# Fitting a minibinder to a zinc-dependent phospholipase C family protein

This site poses a problem of mixed chemistry: aromatic rings that a binder could bury lie among charged side chains that need water or a polar partner. The target was a zinc-dependent phospholipase C family protein from Eubacteriales, and the binder had 69 residues. All structures and binding effects here were computed, and none was measured in a laboratory.

Target sequence: MATWGLHIRIAEGLLNRGYDFDEESFLVGNIGPDCGMPNEDWSKFEPPTEVSHWSDKGKKNIFADKFYNAYLDKEVNDRKEKSFLFGYYTHLLTDIEFKKLVSKKQKEDVNYQRLKTDKKFIWTIKEDWYDLDHLYFRDNPESIFFRVFQNIKYFPDYLDYYPKGAIIQRIKYITEFYQNPSENLDREYKYLTKEEMNSFLDKTLDFIDNDLKLKLV

Starting binder: MKLTKEQKAEFKAFVTELFKQSKPSDLLKVGREIADFAKDKFGFVDEDDEVDDIYAPDDDGYIILVPVN

Co-folded model of the target and the binder:
Amino acid sequence: MATWGLHIRIAEGLLNRGYDFDEESFLVGNIGPDCGMPNEDWSKFEPPTEVSHWSDKGKKNIFADKFYNAYLDKEVNDRKEKSFLFGYYTHLLTDIEFKKLVSKKQKEDVNYQRLKTDKKFIWTIKEDWYDLDHLYFRDNPESIFFRVFQNIKYFPDYLDYYPKGAIIQRIKYITEFYQNPSENLDREYKYLTKEEMNSFLDKTLDFIDNDLKLKLV
Amino acid sequence: MKLTKEQKAEFKAFVTELFKQSKPSDLLKVGREIADFAKDKFGFVDEDDEVDDIYAPDDDGYIILVPVN
């Protein structure tokens, strides 16, 4: 699954391509599927992952077209709601593309081979993923994260399968996560490089741009 | 792997306390601590190829990966 920062960067990139979305609503939509609320012991999320990500077998099969057909293959009159729903759809597409990247690395990258015998090694791999987000935000103080995301104090609940206030509580959580970056961001990256991430972003932005142009005609 | 009722309660208590003591910036450390606890305490060996998140018991006592994003 793509990091929160990657979803924020995809939202930023698409907005920079001139889509007529409400900026805040589209941005929040792009983190929407990740806004499930954990219970006290984190044994469950509300909604569960398969509901929030429109998926089966965890996140193995994400059905972005089912989400689109349920919410966006019809007239949505409110611009903020429409922008949120397109952001949500965009998140699902980004996760599909990122899972392809991770699957390829698991098959072909020697640095990922330890996952076959030690699944907790994923947390070491994720340090590179999340540190690339911290690195981007450090080097891009003009990012939509600082200009818009970190300043959100209220957001309406558009989807009835989320507990009331889940989205805004998770926005606050994500904001605090990125306001407290790790140290030594100029270190070597073994599990995902800046160049690989930038290539992924460029290709994924083009893919989503082509998909959205067909749907927004 | 299926946890007994007593093991499930112990795991839930551990995770609950860990998150109470944690800040959002601790998330990756917390994920490691939960995975280590599941392995060290219950001998959990994860054969699922899902690459997400934390290990937690489900309602039936199976240890699953739970998304944290």

## 1. Position 48

Carrying serine in place of Asp48, the binder was predicted to bind better than the starting sequence. Both loop residues hydrogen-bonded to target Lys119 through the backbone, so the local contacts did not explain the gain, although binder Lys12 acquired a hydrogen bond to target Ser43. This variant became the parent sequence.

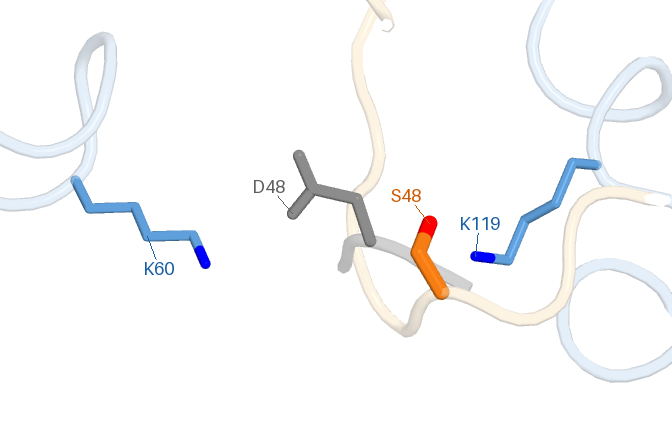
Serine (orange) in place of Asp48 (gray), with target Lys60 and Lys119 in blue. In every panel, a dashed line is a polar contact in that particular model; the text goes by what most predictions agree on, which may be fewer bonds.

## 2. Positions 19, 31 and 59

The variant with isoleucine in place of Phe19, valine in place of Gly31 and tyrosine in place of Asp59 showed far poorer predicted binding. Previously, Phe19 had rested against target Asp41 and Trp42, Gly31 had grazed target Trp123, and Asp59 had paired with target Lys44. The new complex could not be placed reliably, leaving the cause unresolved.

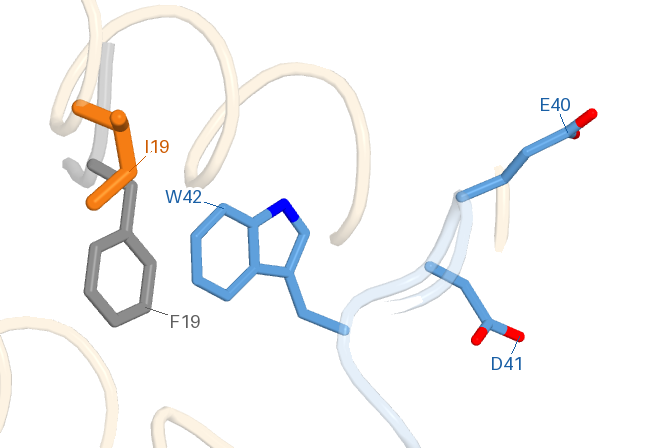
Isoleucine in place of Phe19, with target Glu40, Asp41 and Trp42.

## 3. Position 28

Valine in place of Leu28 helped predicted binding. This helix 2 position kept target Trp123, Glu127 and Tyr130 while giving up Lys126 and Phe177. Binder Leu27 now reached target Trp123, suggesting that the shorter side chain let the helix settle more comfortably. The edit was carried forward.

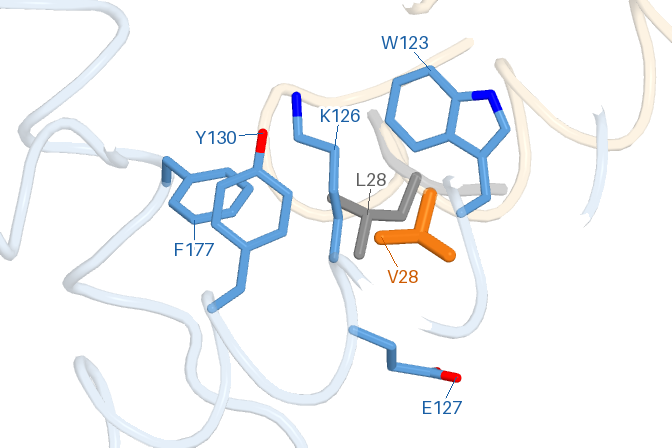
Valine in place of Leu28, with target Trp123, Lys126, Glu127, Tyr130 and Phe177.

## 4. Positions 46, 59 and 68

With tryptophan in place of Asp46, glutamine in place of Asp59 and leucine in place of Val68, binding was expected to weaken greatly. The pose shifted, displacing all three loop residues. Position 46 left target Lys119, position 59 traded its salt bridge for target Thr3, Trp4 and Tyr130, and position 68 left the target's tryptophans. No single edit could be blamed.

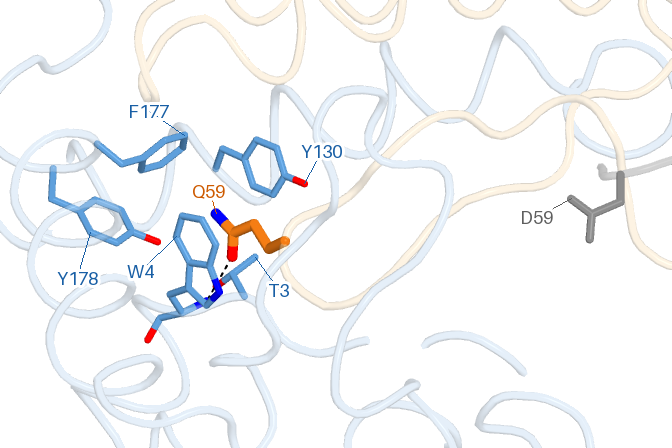
Glutamine in place of Asp59 near target Thr3, Trp4 and Tyr130, with the old binder overlaid on the new pose.

## 5. Positions 23, 24 and 48

Carrying histidine in place of Lys23, leucine in place of Pro24 and glutamate in place of Ser48, the binder was predicted to bind far worse than the parent sequence. Pro24 had seated the start of helix 2 against target Tyr173, Glu176 and Phe177, while Lys23 had skimmed target Glu176 and Ser48 had held target Lys119. Losing the proline may have mattered, but no dependable pose emerged to show it.

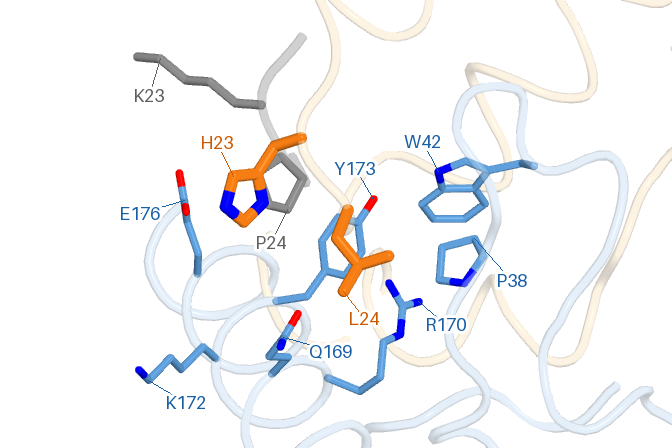
Leucine in place of Pro24 and histidine in place of Lys23, overlaid on the earlier pose near target Tyr173 and Glu176.

## 6. Positions 19, 54 and 56

The variant with serine in place of Phe19, glutamate in place of Ile54 and arginine in place of Ala56 showed much poorer computed binding. In a shifted pose, Ser19 still met target Trp42, but strand position 54 moved from target Trp123 to Thr49, and position 56 from target Ser43 to Phe45. Reduced nonpolar cover for the tryptophans was one plausible cost.

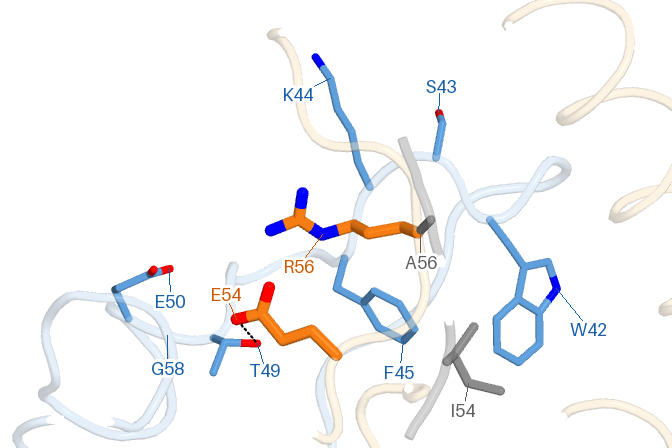
Glutamate in place of Ile54 and arginine in place of Ala56 near target Phe45 and Thr49, with the old binder overlaid on the new pose.

## 7. Position 15

Lysine in place of Val15 hurt predicted binding. It added a salt bridge from helix 1 to target Asp41, which valine had merely touched. However, the pose moved and hydrogen bonds from binder Lys12 and Asp53 were lost, which may have outweighed the new pairing.

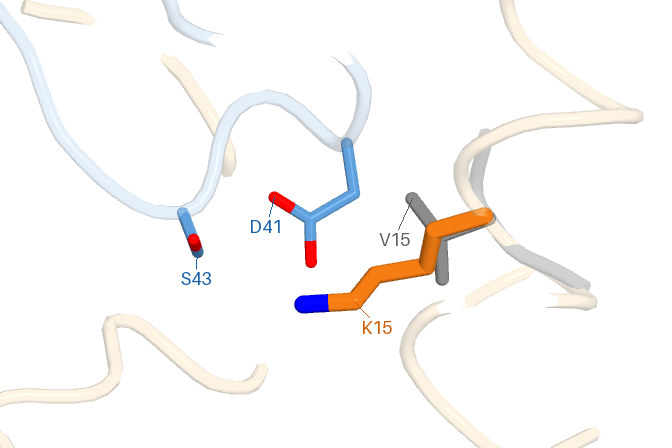
Lysine in place of Val15, with target Asp41 and Ser43.

## 8. Position 27

Once methionine was introduced in place of Leu27, modelled binding weakened sharply. Leucine had nestled among target Trp4, Trp42, Trp123 and Phe177; methionine gained Tyr130 but lost Trp42 and Trp123. The branched shape of leucine probably filled this aromatic patch better than a flexible chain.

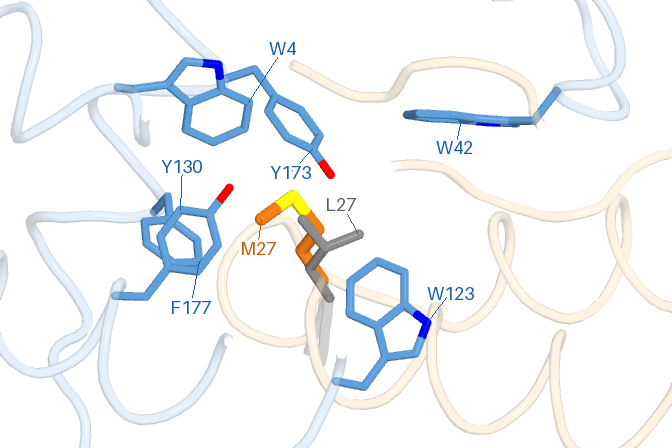
Methionine in place of Leu27, with target Trp4, Trp42, Trp123, Tyr130 and Phe177.

## 9. Position 59

Carrying phenylalanine in place of Asp59, the binder was predicted to bind far worse than the parent sequence. The loop's salt bridge to target Lys44 vanished, the ring found no lasting partner, and the pose changed. This pointed to a need for the charge, consistent with rounds 2 and 4.

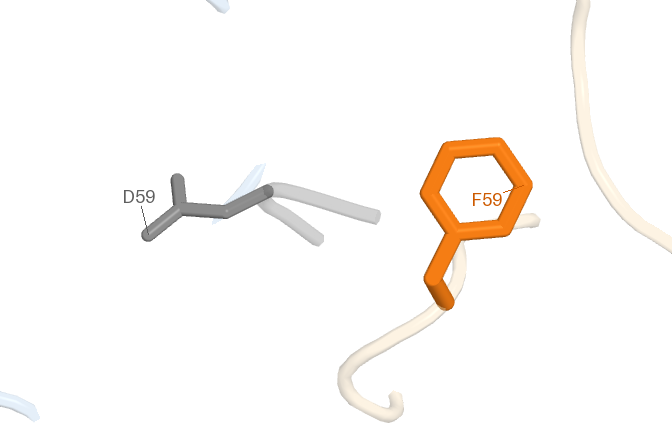
Phenylalanine in place of Asp59, with the old binder overlaid on the new pose and no target residue near enough to draw.

## 10. Position 16

The variant with isoleucine in place of Thr16 showed poorer predicted binding. This helix 1 residue kept target Glu40 and added Asp41, while binder Val68 lost target Trp4. A purely nonpolar side chain may have been a poor neighbour for those carboxylates.

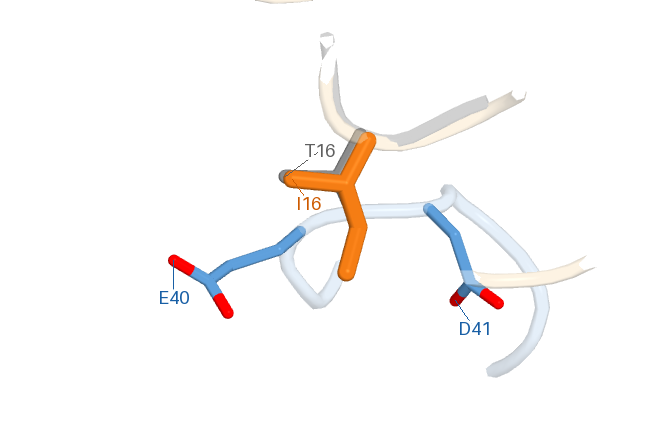
Isoleucine in place of Thr16, with target Glu40 and Asp41.

## 11. Positions 15, 32 and 53

Together, lysine in place of Val15, alanine in place of Arg32 and glycine in place of Asp53 helped predicted binding. Lys15 hydrogen-bonded to the backbone of target Asp41. Ala32 stayed against target Lys120 and Trp123, although positions 32 and 53 surrendered salt bridges to target Glu127 and Lys126.

Meanwhile, binder Asp46, Ser48 and Glu50 gained polar contacts with target Lys119, perhaps because the loop rearranged. Lys15 alone had been unfavorable, so the benefit presumably depended on one or both companions. All three entered the parent sequence.

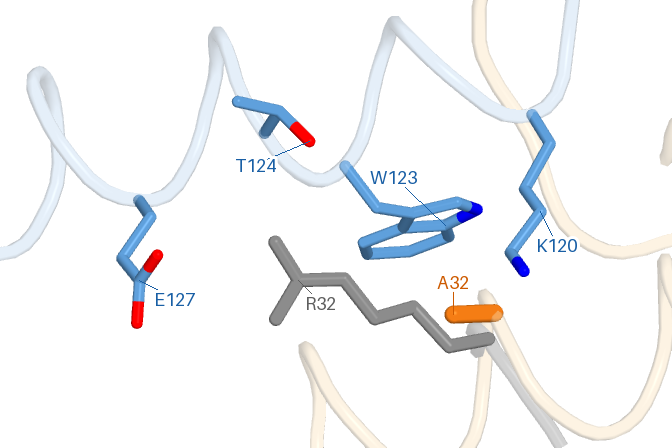
Alanine in place of Arg32, with target Lys120, Trp123, Thr124 and Glu127.

## 12. Position 31

With methionine in place of Gly31, binding was expected to weaken. Methionine reached from helix 2 onto target Trp42 and Trp123, where glycine had only brushed the latter. Yet binder Ala32 lost target Lys120 and binder Asp46 lost its salt bridge, suggesting that the bulk disturbed the fit.

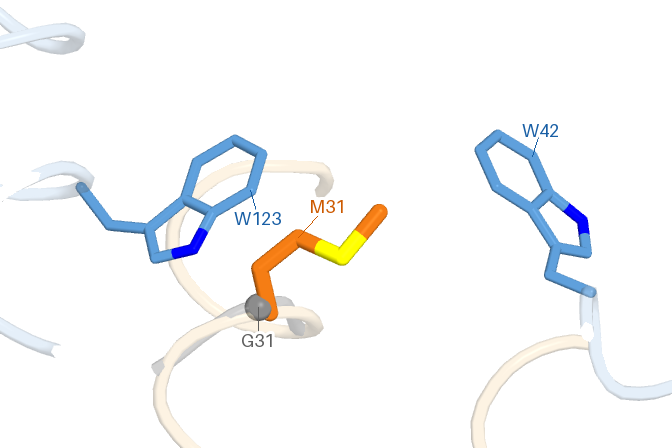
Methionine in place of Gly31, with target Trp42 and Trp123.

## 13. Positions 27, 35 and 53

Carrying valine in place of Leu27, valine in place of Ala35 and tyrosine in place of Gly53, the binder was predicted to bind much worse than the parent sequence. Val27 exchanged target Trp4 for Phe177, Val35 stayed on target Lys120, and Tyr53 made only glancing contact. Polar links to target Lys119 also broke, but the edits' effects could not be separated.

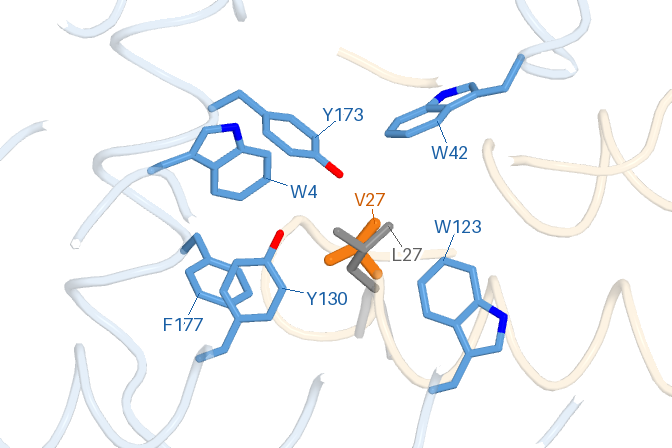
Valine in place of Leu27, with target Trp4, Trp42, Trp123 and Phe177.

## 14. Position 69

The variant with glutamate in place of Asn69 showed essentially unchanged predicted binding. The terminal residue gained hydrogen bonds to target Thr49 and Arg170 but brought negative charge close to target Asp34. These effects may have cancelled, and the parent sequence kept asparagine.

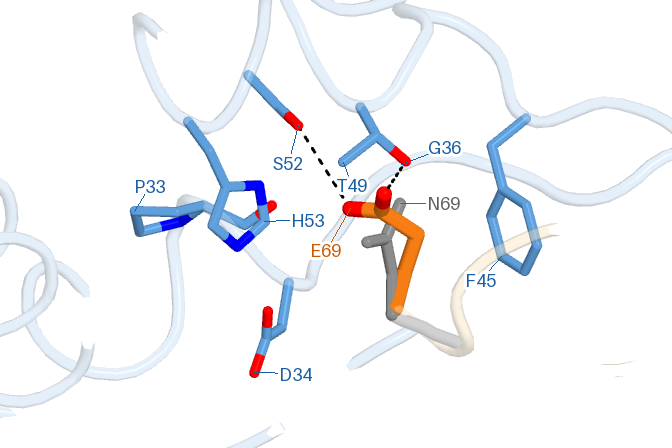
Glutamate in place of Asn69, with target Asp34, Phe45 and Thr49.

## 15. Position 55

Tryptophan in place of Tyr55 greatly hurt modelled binding. The strand 1 tyrosine had scarcely reached target Lys119, and tryptophan made no consistent target contact. Binder Ala32 and Ser48 lost interactions, but the contacts did not readily explain so large a penalty.

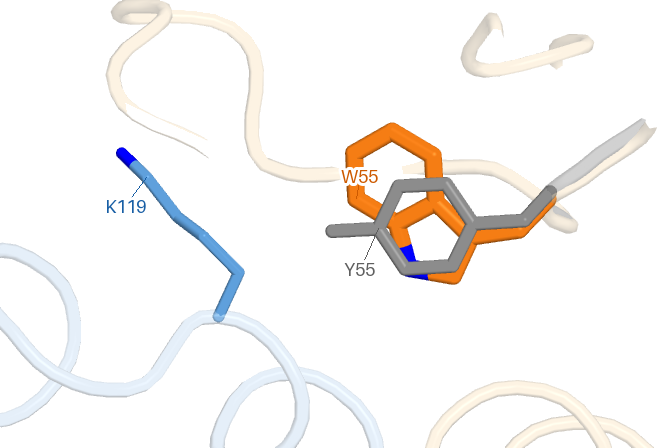
Tryptophan in place of Tyr55, with target Lys119.

## 16. Position 52

When isoleucine was introduced in place of Asp52, predicted binding fell steeply. The loop still touched target Met1 and Lys126 and added Ile122 and Trp129, but its salt bridge to Lys126 disappeared, as did the one from binder Asp46 to target Lys119. Extra nonpolar contact apparently could not replace those charge pairs.

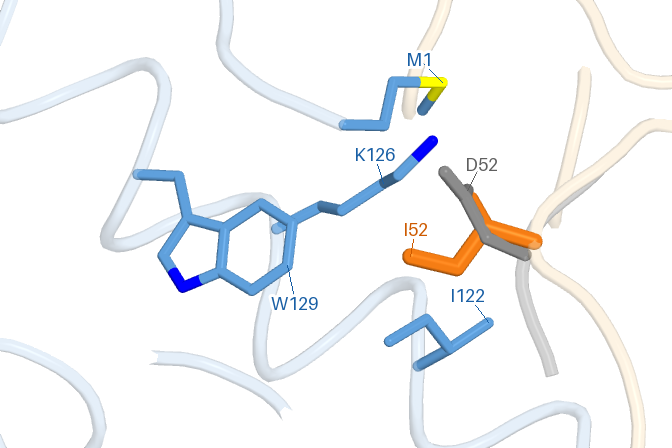
Isoleucine in place of Asp52, with target Met1, Ile122, Lys126 and Trp129.

## 17. Position 12

Carrying threonine in place of Lys12, the binder was predicted to bind about like the parent sequence. Threonine still touched target Asp41 from helix 1, without lysine's salt bridge to it or hydrogen bond to target Ser43. Those bonds seemingly contributed little overall, and the edit was not retained.

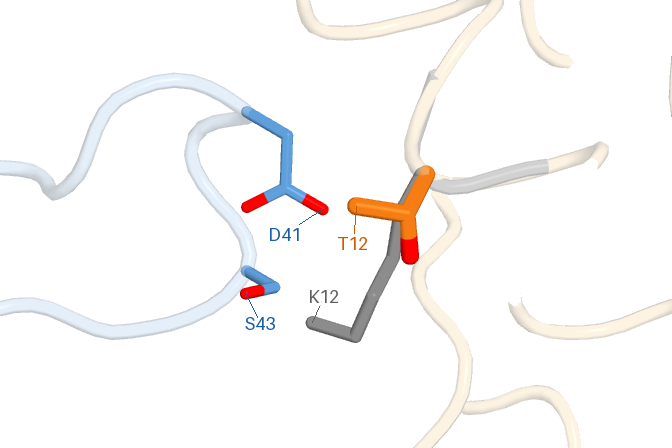
Threonine in place of Lys12, with target Asp41 and Ser43.

## The resulting design and the target's preferences

The best design came from round 11 and was predicted to bind far better than the start. It carried lysine in place of Val15, valine in place of Leu28, alanine in place of Arg32, serine in place of Asp48 and glycine in place of Asp53.

Final binder: MKLTKEQKAEFKAFKTELFKQSKPSDLVKVGAEIADFAKDKFGFVDESDEVDGIYAPDDDGYIILVPVN

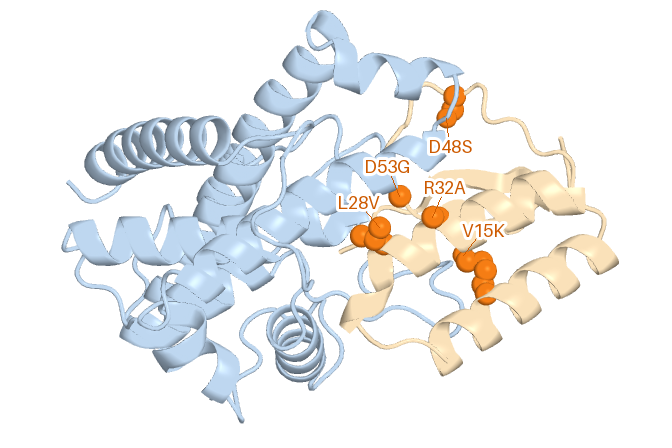
The final complex, with the target pale blue, the binder pale orange and side chains that differ from the start as orange spheres.

Against the target's aromatic patch, the predictions favored a compact helix 2 face: leucine at 27 on target Trp4 and Trp42, valine at 28 on target Trp123 and Tyr130, and glycine at 31. Binder Phe19, Pro24, Ala32 and Ile54 supplied further nonpolar contact, although they were only changed alongside other residues.

Around that patch, the predictions favored acidic binder residues facing target lysines, most clearly Asp59 with Lys44 and Asp52 with Lys126. They also preferred serine at 48 beside target Lys119, polar threonine at 16 beside target Glu40, and tyrosine at 55, while positions 12 and 69 tolerated the replacements tried. They argued against trading the paired aspartates for hydrophobic residues, reshaping Leu27 or adding bulk at position 31, even where that created new contacts.